# Side-chain changes in a minibinder against an HNH endonuclease domain protein

Target, an HNH endonuclease domain protein: MENEIWKDVVGLEGFYKVSNLGRVLNANTKKIRKLVKDKDGYYQLVLMKNGKRVYPKVHRLVAEAFLKNPDLLPVVNHKNENKTDNRPENLEWCTTEYNNSYGSRVRGVLQFNLDGSLVKKYQSISSAAKENKMDIKTLYRWCQKVGGIGCGYKWYFEDEMIGG

Starting minibinder: SSSKMRAKLEEILEGNEFKEEVLEELMGIFEEIANASEDDRQTLMQFAKAILAEYKDDDKLTDEEVERILKEFEEAFQ

This is the structural model for those sequences.
Amino acid sequence: MENEIWKDVVGLEGFYKVSNLGRVLNANTKKIRKLVKDKDGYYQLVLMKNGKRVYPKVHRLVAEAFLKNPDLLPVVNHKNENKTDNRPENLEWCTTEYNNSYGSRVRGVLQFNLDGSLVKKYQSISSAAKENKMDIKTLYRWCQKVGGIGCGYKWYFEDEMIGG
Amino acid sequence: SSSKMRAKLEEILEGNEFKEEVLEELMGIFEEIANASEDDRQTLMQFAKAILAEYKDDDKLTDEEVERILKEFEEAFQ
């Protein structure tokens, strides 16, 4: 039996924790969040991020908390192809090219005004960074932070939104 | 409509200590479902069910309140 290890959800420190068994809890109430399977078989849940409902994939939350990603690879792959096995040993950061043998998983980026109106959707963090003349790692960190405000805008990953 | 759903939820939640918190969250997800594409609506409805279940687990909604709210949501988007 594995001991369950809990870490902060990256960008939501103090609000949520995620475990090495793929569970998510509310850090305040200590209660386990209910998970929903999306149409593709991935576990998702609803969280509040920067005052907005987001619907992140559990495997991404686990990978961000438990696996280093110094090269900011865009996609998390399930090594054994079991989409509900979200233990870190079954997950790996990978390139879009590698993951395209399993489907399209390019990670979109959303840019919002501070008033909450949508400015633009980008196909990737790379294209968003290029268009806004930003460093990719800097923009990545803003997408990860609670209240992820950068250059006067709020930044989100699209895969944290419904339909992403 | 949103005004009709709000009135229904206010009636269901009458006397509930957590009424304002629950009402605001439920109206938020209701608006998202109402504005969603058909493809996304089914998934958002499952999230609404998950939210209701979490309020029940937190003792902020009774079984009866959850059942009544879910019925209203299902009928609104039928």

All structures and effects here were computed rather than measured, with each effect resting on a model's assessment of the predicted interface.

## Helix 2 and the end of helix 3

The first variant carried E32→W in binder helix 2, where the glutamate had formed a salt bridge with target R53 and a hydrogen bond with target Y55. The predicted effect on binding was strongly negative, and the starting sequence remained the working design. The variant could not be placed reliably on the target, probably because a bulky, neutral indole cannot replace those polar links.

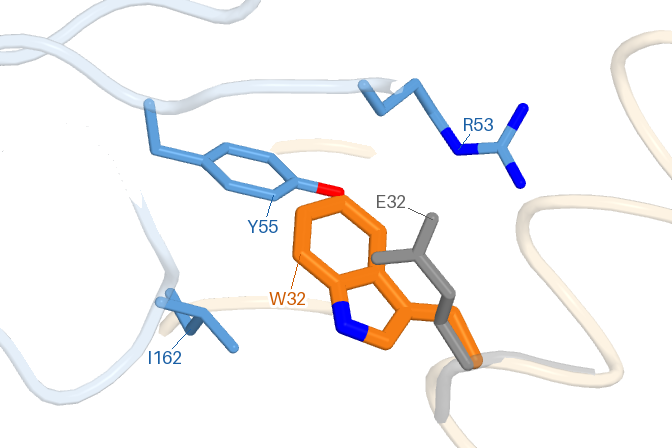
E32→W laid onto the earlier pose, with the old side chain gray, the new one orange, and target R53, Y55 and I162 blue. The close-ups each come from a single predicted structure, whose polar contacts are dashed; the description keeps to bonds found in a majority of the models.

D57→E lengthened a helix 3 residue that paired with target K34 and hydrogen-bonded through its backbone to target K31. The predicted binding outlook was neutral, so D57 stayed. Glutamate lost the backbone bond but kept the salt bridge, suggesting that charge mattered more here than length.

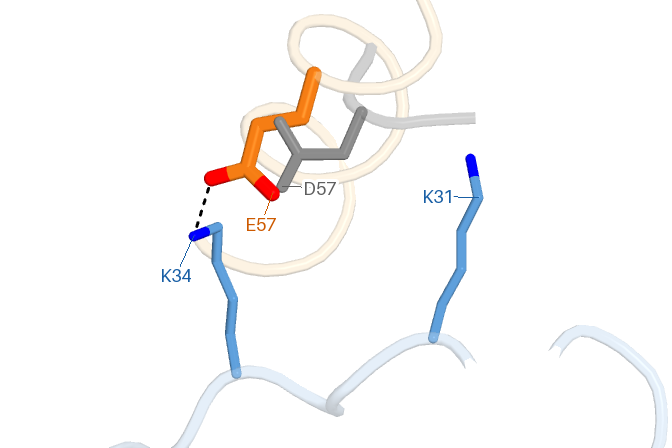
D57→E beside target K31 and K34.

E25→N replaced a helix 2 glutamate that only grazed target R53. Modelled binding showed a gain over the working design, and the change was kept. Asparagine hydrogen-bonded to R53, so its short amide may have been better placed than the longer carboxylate, despite having no charge.

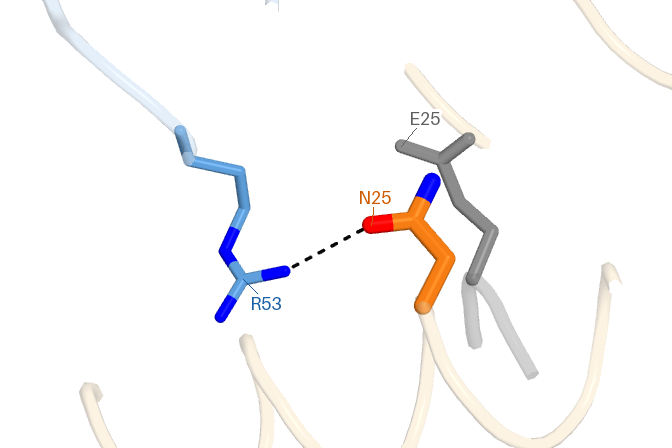
E25→N beside target R53.

## Helix 3 against the target's strands

Q46→M altered a residue resting against target V36. With this change, the working design was predicted to be roughly matched as a binder, and Q46 stayed. Methionine also rested on V36, while binder A53 regained a contact with target K34. Either long side chain seemed able to cover the valine.

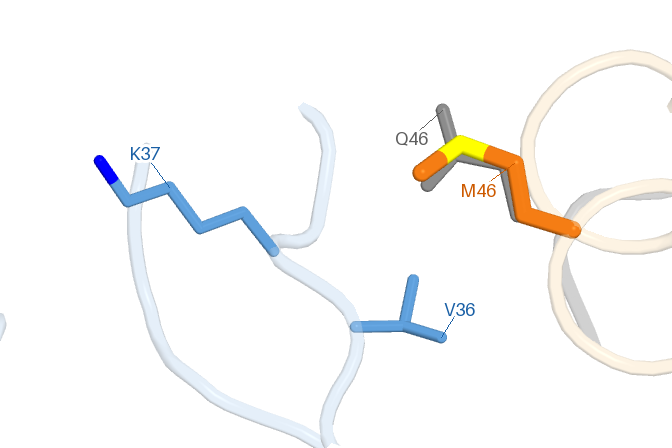
Q46→M beside target V36 and K37.

F47→K replaced a ring nestled among target V36, Q44, L45, V46 and Y55. The computed effect on binding was strongly negative, and the change was dropped. No dependable bound arrangement emerged, plausibly because burying a charge in this largely nonpolar patch is costly.

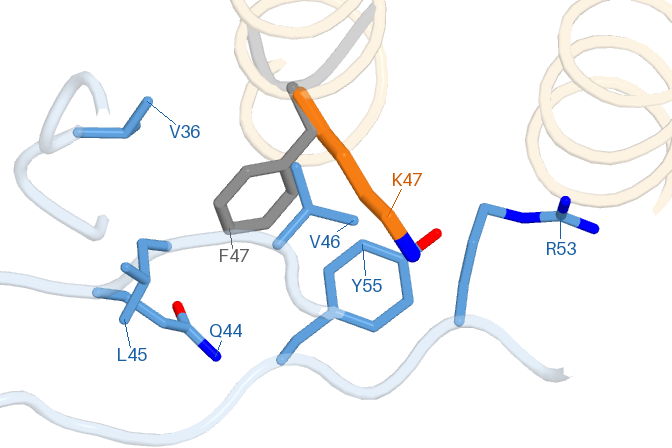
F47→K laid onto the earlier pose, among target V36, Q44, L45, V46 and Y55.

I51→L moved the branch point of a side chain lying against target V46. The predicted binding outlook was positive, and L51 entered the working design. Leucine only brushed target V46 and M48, but binder N25 gained hydrogen bonds to the backbone of target G51 and R53, and binder I29 met target Y55. The benefit may have come from better seating of helix 2.

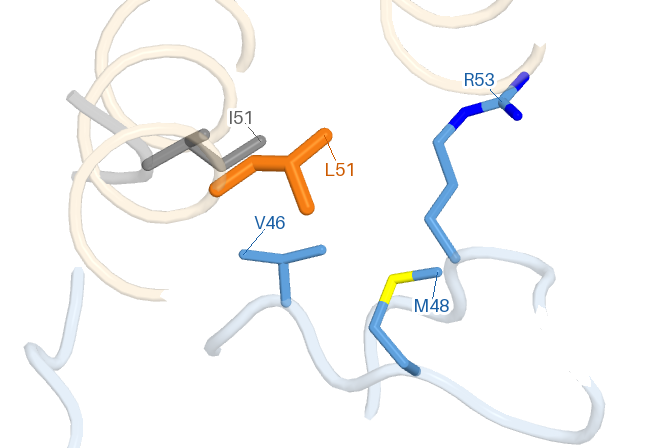
I51→L beside target V46, M48 and R53.

## Around target Y55, R33 and M48

E32→M put a flexible, nonpolar chain in place of the glutamate bonded to target R53 and Y55. Modelled binding showed a large loss relative to the working design, so E32 stayed. The model could not settle on a complex. Since slender methionine fared like tryptophan, the missing carboxylate was a likelier cause than bulk.

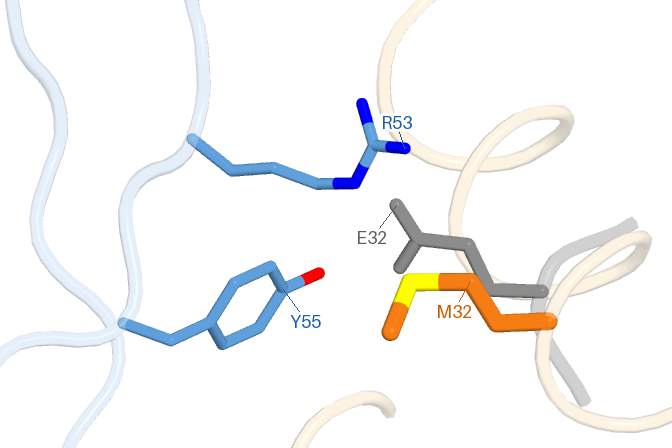
E32→M beside target R53 and Y55.

The next variant combined Y55→W and D57→Q. Binder Y55 had skimmed target M48, while D57 by now leaned on target K31 in a salt bridge. The working design was expected to remain by far the better binder, and neither change was kept. Tryptophan found no lasting contact, and glutamine touched K31 without the charge pairing. Binder E54 also lost target Y16, although binder D39 reached target K39. Either change could have caused the decline.

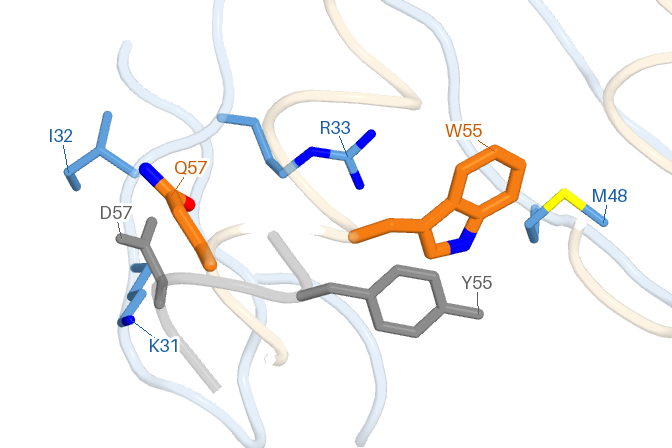
Y55→W and D57→Q near target K31, I32, R33 and M48.

E54→Y replaced a glutamate that lay against target Y16 and R33, hydrogen-bonding to the first and forming a salt bridge with the second. The predicted effect on binding was strongly negative, and tyrosine was rejected. No trustworthy pose was found, perhaps because the ring was too large for this polar site.

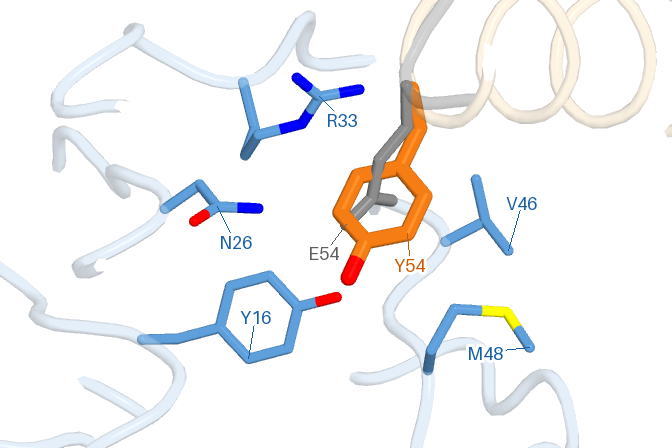
E54→Y laid onto the earlier pose, near target Y16, N26 and R33.

L51→F enlarged the leucine that lightly touched target V46 and M48. The computed binding outlook was strongly negative, so L51 stayed. Phenylalanine pressed against both, and binder I29 met target R53, but binder N25 lost its bonds to the target backbone and binder G28 lost its bond to R53. The ring may have pushed helix 2 out of register.

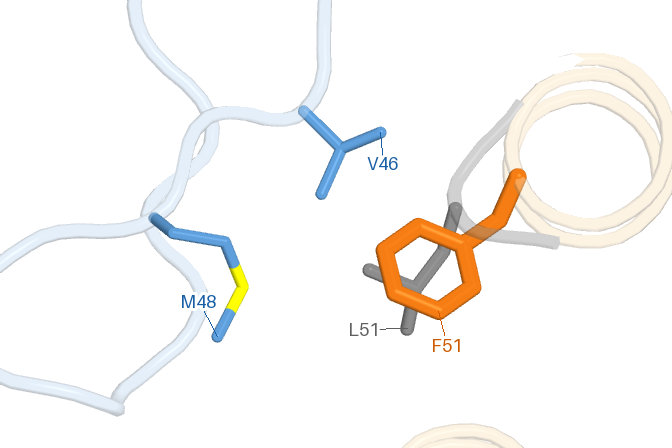
L51→F beside target V46 and M48.

E54→N shortened and neutralized the glutamate that engaged target Y16 and R33. The modelled result was a gain in binding over the working design, and N54 was carried forward. Asparagine lay against R33 and hydrogen-bonded to the backbone of target K34, while binder D58 gained a bond to target T29. In helix 2, N25 met target M48 and bonded through its own backbone to target R53, replacing the earlier backbone bonds involving N25 and G28. A compact amide reaching the target's main chain apparently outweighed the lost salt bridge.

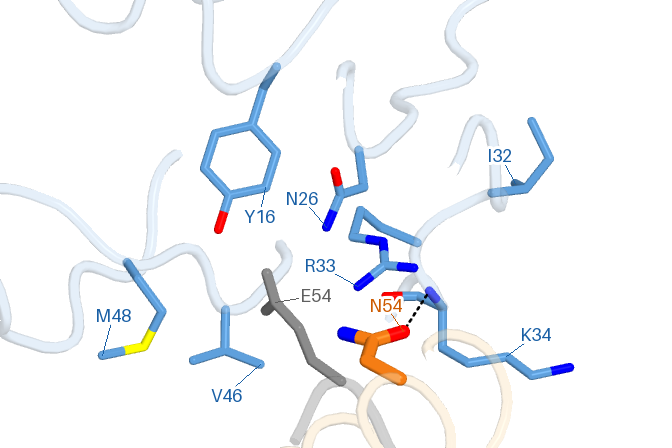
E54→N near target Y16, R33 and K34.

## The K39 loop and the V36 patch

D39→E extended a helix 3 aspartate that scarcely reached target K39. The variant was predicted to bind about as well as the working design and was not adopted. Glutamate made fuller contact with K39, but touching a flexible loop lysine probably added little.

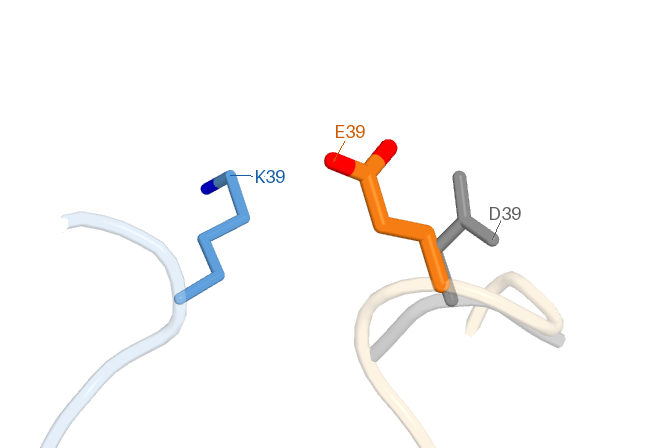
D39→E beside target K39.

A50→M enlarged an alanine in faint contact with target K34, V36 and V46. The computed effect on binding was strongly negative, and A50 stayed. Methionine reached target L35, V36, L45 and V46, and binder N25 regained bonds to the target backbone. However, binder N54 lost its bond to K34, F47 left target L45, and E32 no longer lay against target Y55. The longer chain may have acted as a wedge.

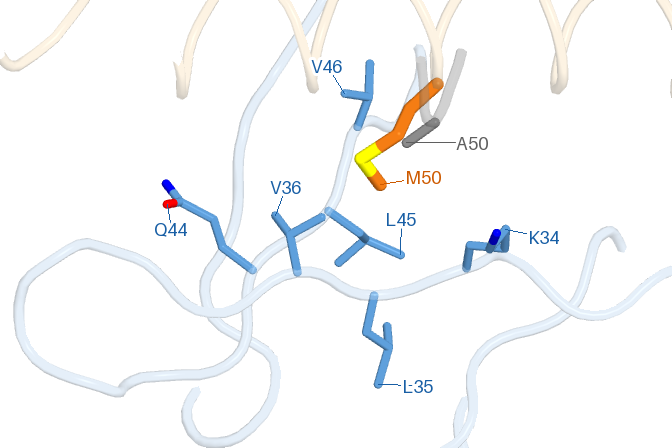
A50→M among target L35, V36, L45 and V46.

F47→L and A53→Q came together. The phenylalanine had covered target V36, Q44, L45 and Y55, and the alanine had touched target K34. The predicted binding outlook was positive, and both joined the working design. Leucine kept the ring's partners, whereas glutamine made no persistent contact. Binder T43 gained a hydrogen bond to the backbone of target K39, and binder N25 and I29 settled against target R53 and Y55, respectively. A smaller hydrophobic residue may have allowed closer seating, but neither change was tested alone.

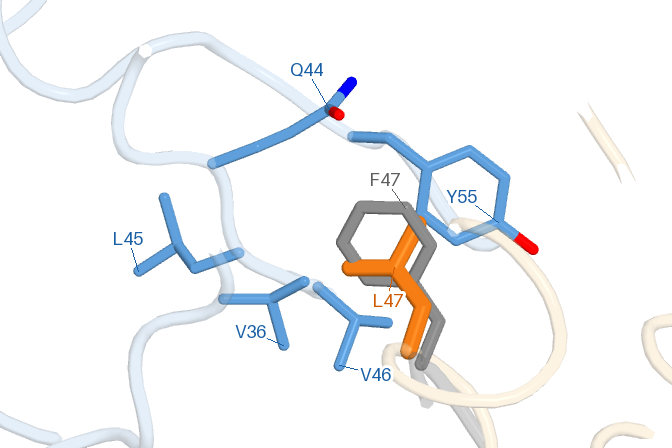
F47→L among target V36, Q44, L45 and Y55.

D39→E was tried again, now with the aspartate already resting on target K39. Modelled binding was on a par with the working design, so D39 stayed. Glutamate made the same contact, again suggesting that length mattered little here.

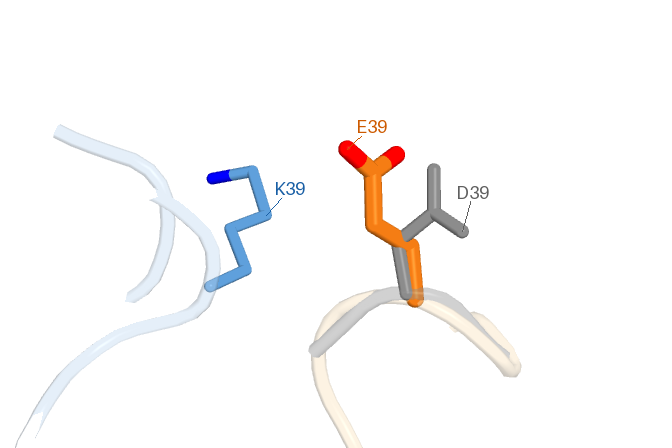
D39→E beside target K39, with the old binder laid onto the new pose.

## Facing target M48 and R53

N25→L was paired with the reversion L51→I. Asparagine had lain against target M48 and R53, hydrogen-bonding to the latter, and L51 had touched target V46. The working design was expected to remain the better binder, and both changes were dropped. The new residues kept that packing, and binder G28 and L47 gained contacts with target R53 and V46, respectively. However, the asparagine's hydrogen bond disappeared, binder I29 left target Y55, and binder T43 lost target D38 and K39. This variant alone could not separate the two changes.

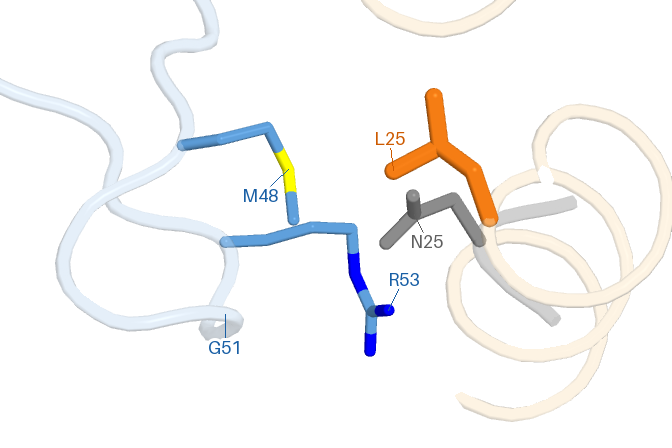
N25→L beside target M48, G51 and R53.

N25→I alone replaced the same amide bonded to target R53. The predicted effect on binding was negative, so N25 stayed. Isoleucine still lay against target M48 and R53, and both its backbone and that of binder G28 bonded to R53, but the same I29 and T43 contacts vanished. The shared pattern suggested that the amide helped align the binder in a way nonpolar packing could not.

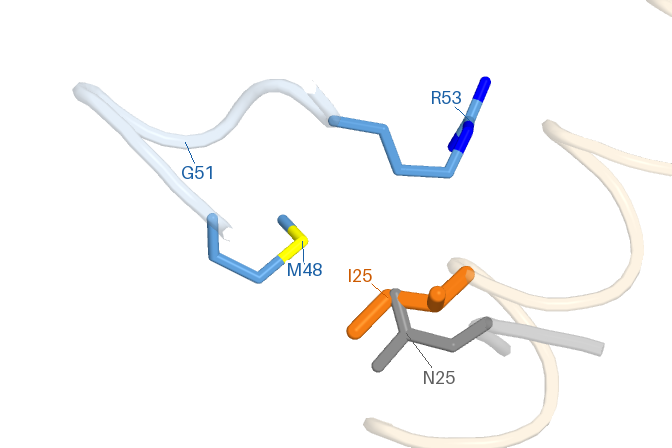
N25→I beside target M48, G51 and R53.

## The whole interface

The best design carried E25→N, F47→L, I51→L, A53→Q and E54→N. Its interface was modelled with confidence, and it was predicted to bind far better than the start.

Final design: SSSKMRAKLEEILEGNEFKEEVLENLMGIFEEIANASEDDRQTLMQLAKALLQNYKDDDKLTDEEVERILKEFEEAFQ

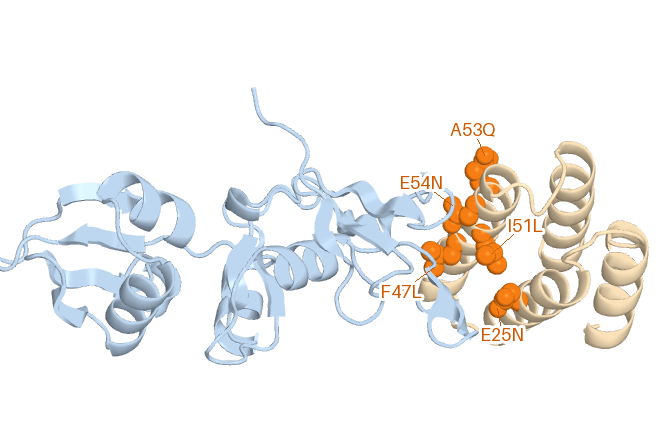
The final complex, with the target pale blue, the binder pale orange and the changed side chains as orange spheres.

The predictions favored a moderately sized hydrophobic center: binder L47 on target V36, Q44, L45 and Y55, L51 beside target V46, and a small alanine at binder position 50. Around it they favored well-placed polar groups, with binder E32 engaging target R53 and Y55, N25 bonding to target R53, and N54 reaching the backbone of target K34. Binder D40 and D58 formed salt bridges with target K39 and R33, though neither was varied, and binder positions 39, 46 and 57 tolerated similar side chains.

The predictions argued against removing the carboxylate at binder position 32, burying a charge at 47, making 25 nonpolar, or adding bulk at 50, 51 or 54. At 50 and 51, extra local packing came at the expense of hydrogen bonds elsewhere, so the side chains favored were those that let both helices sit well together.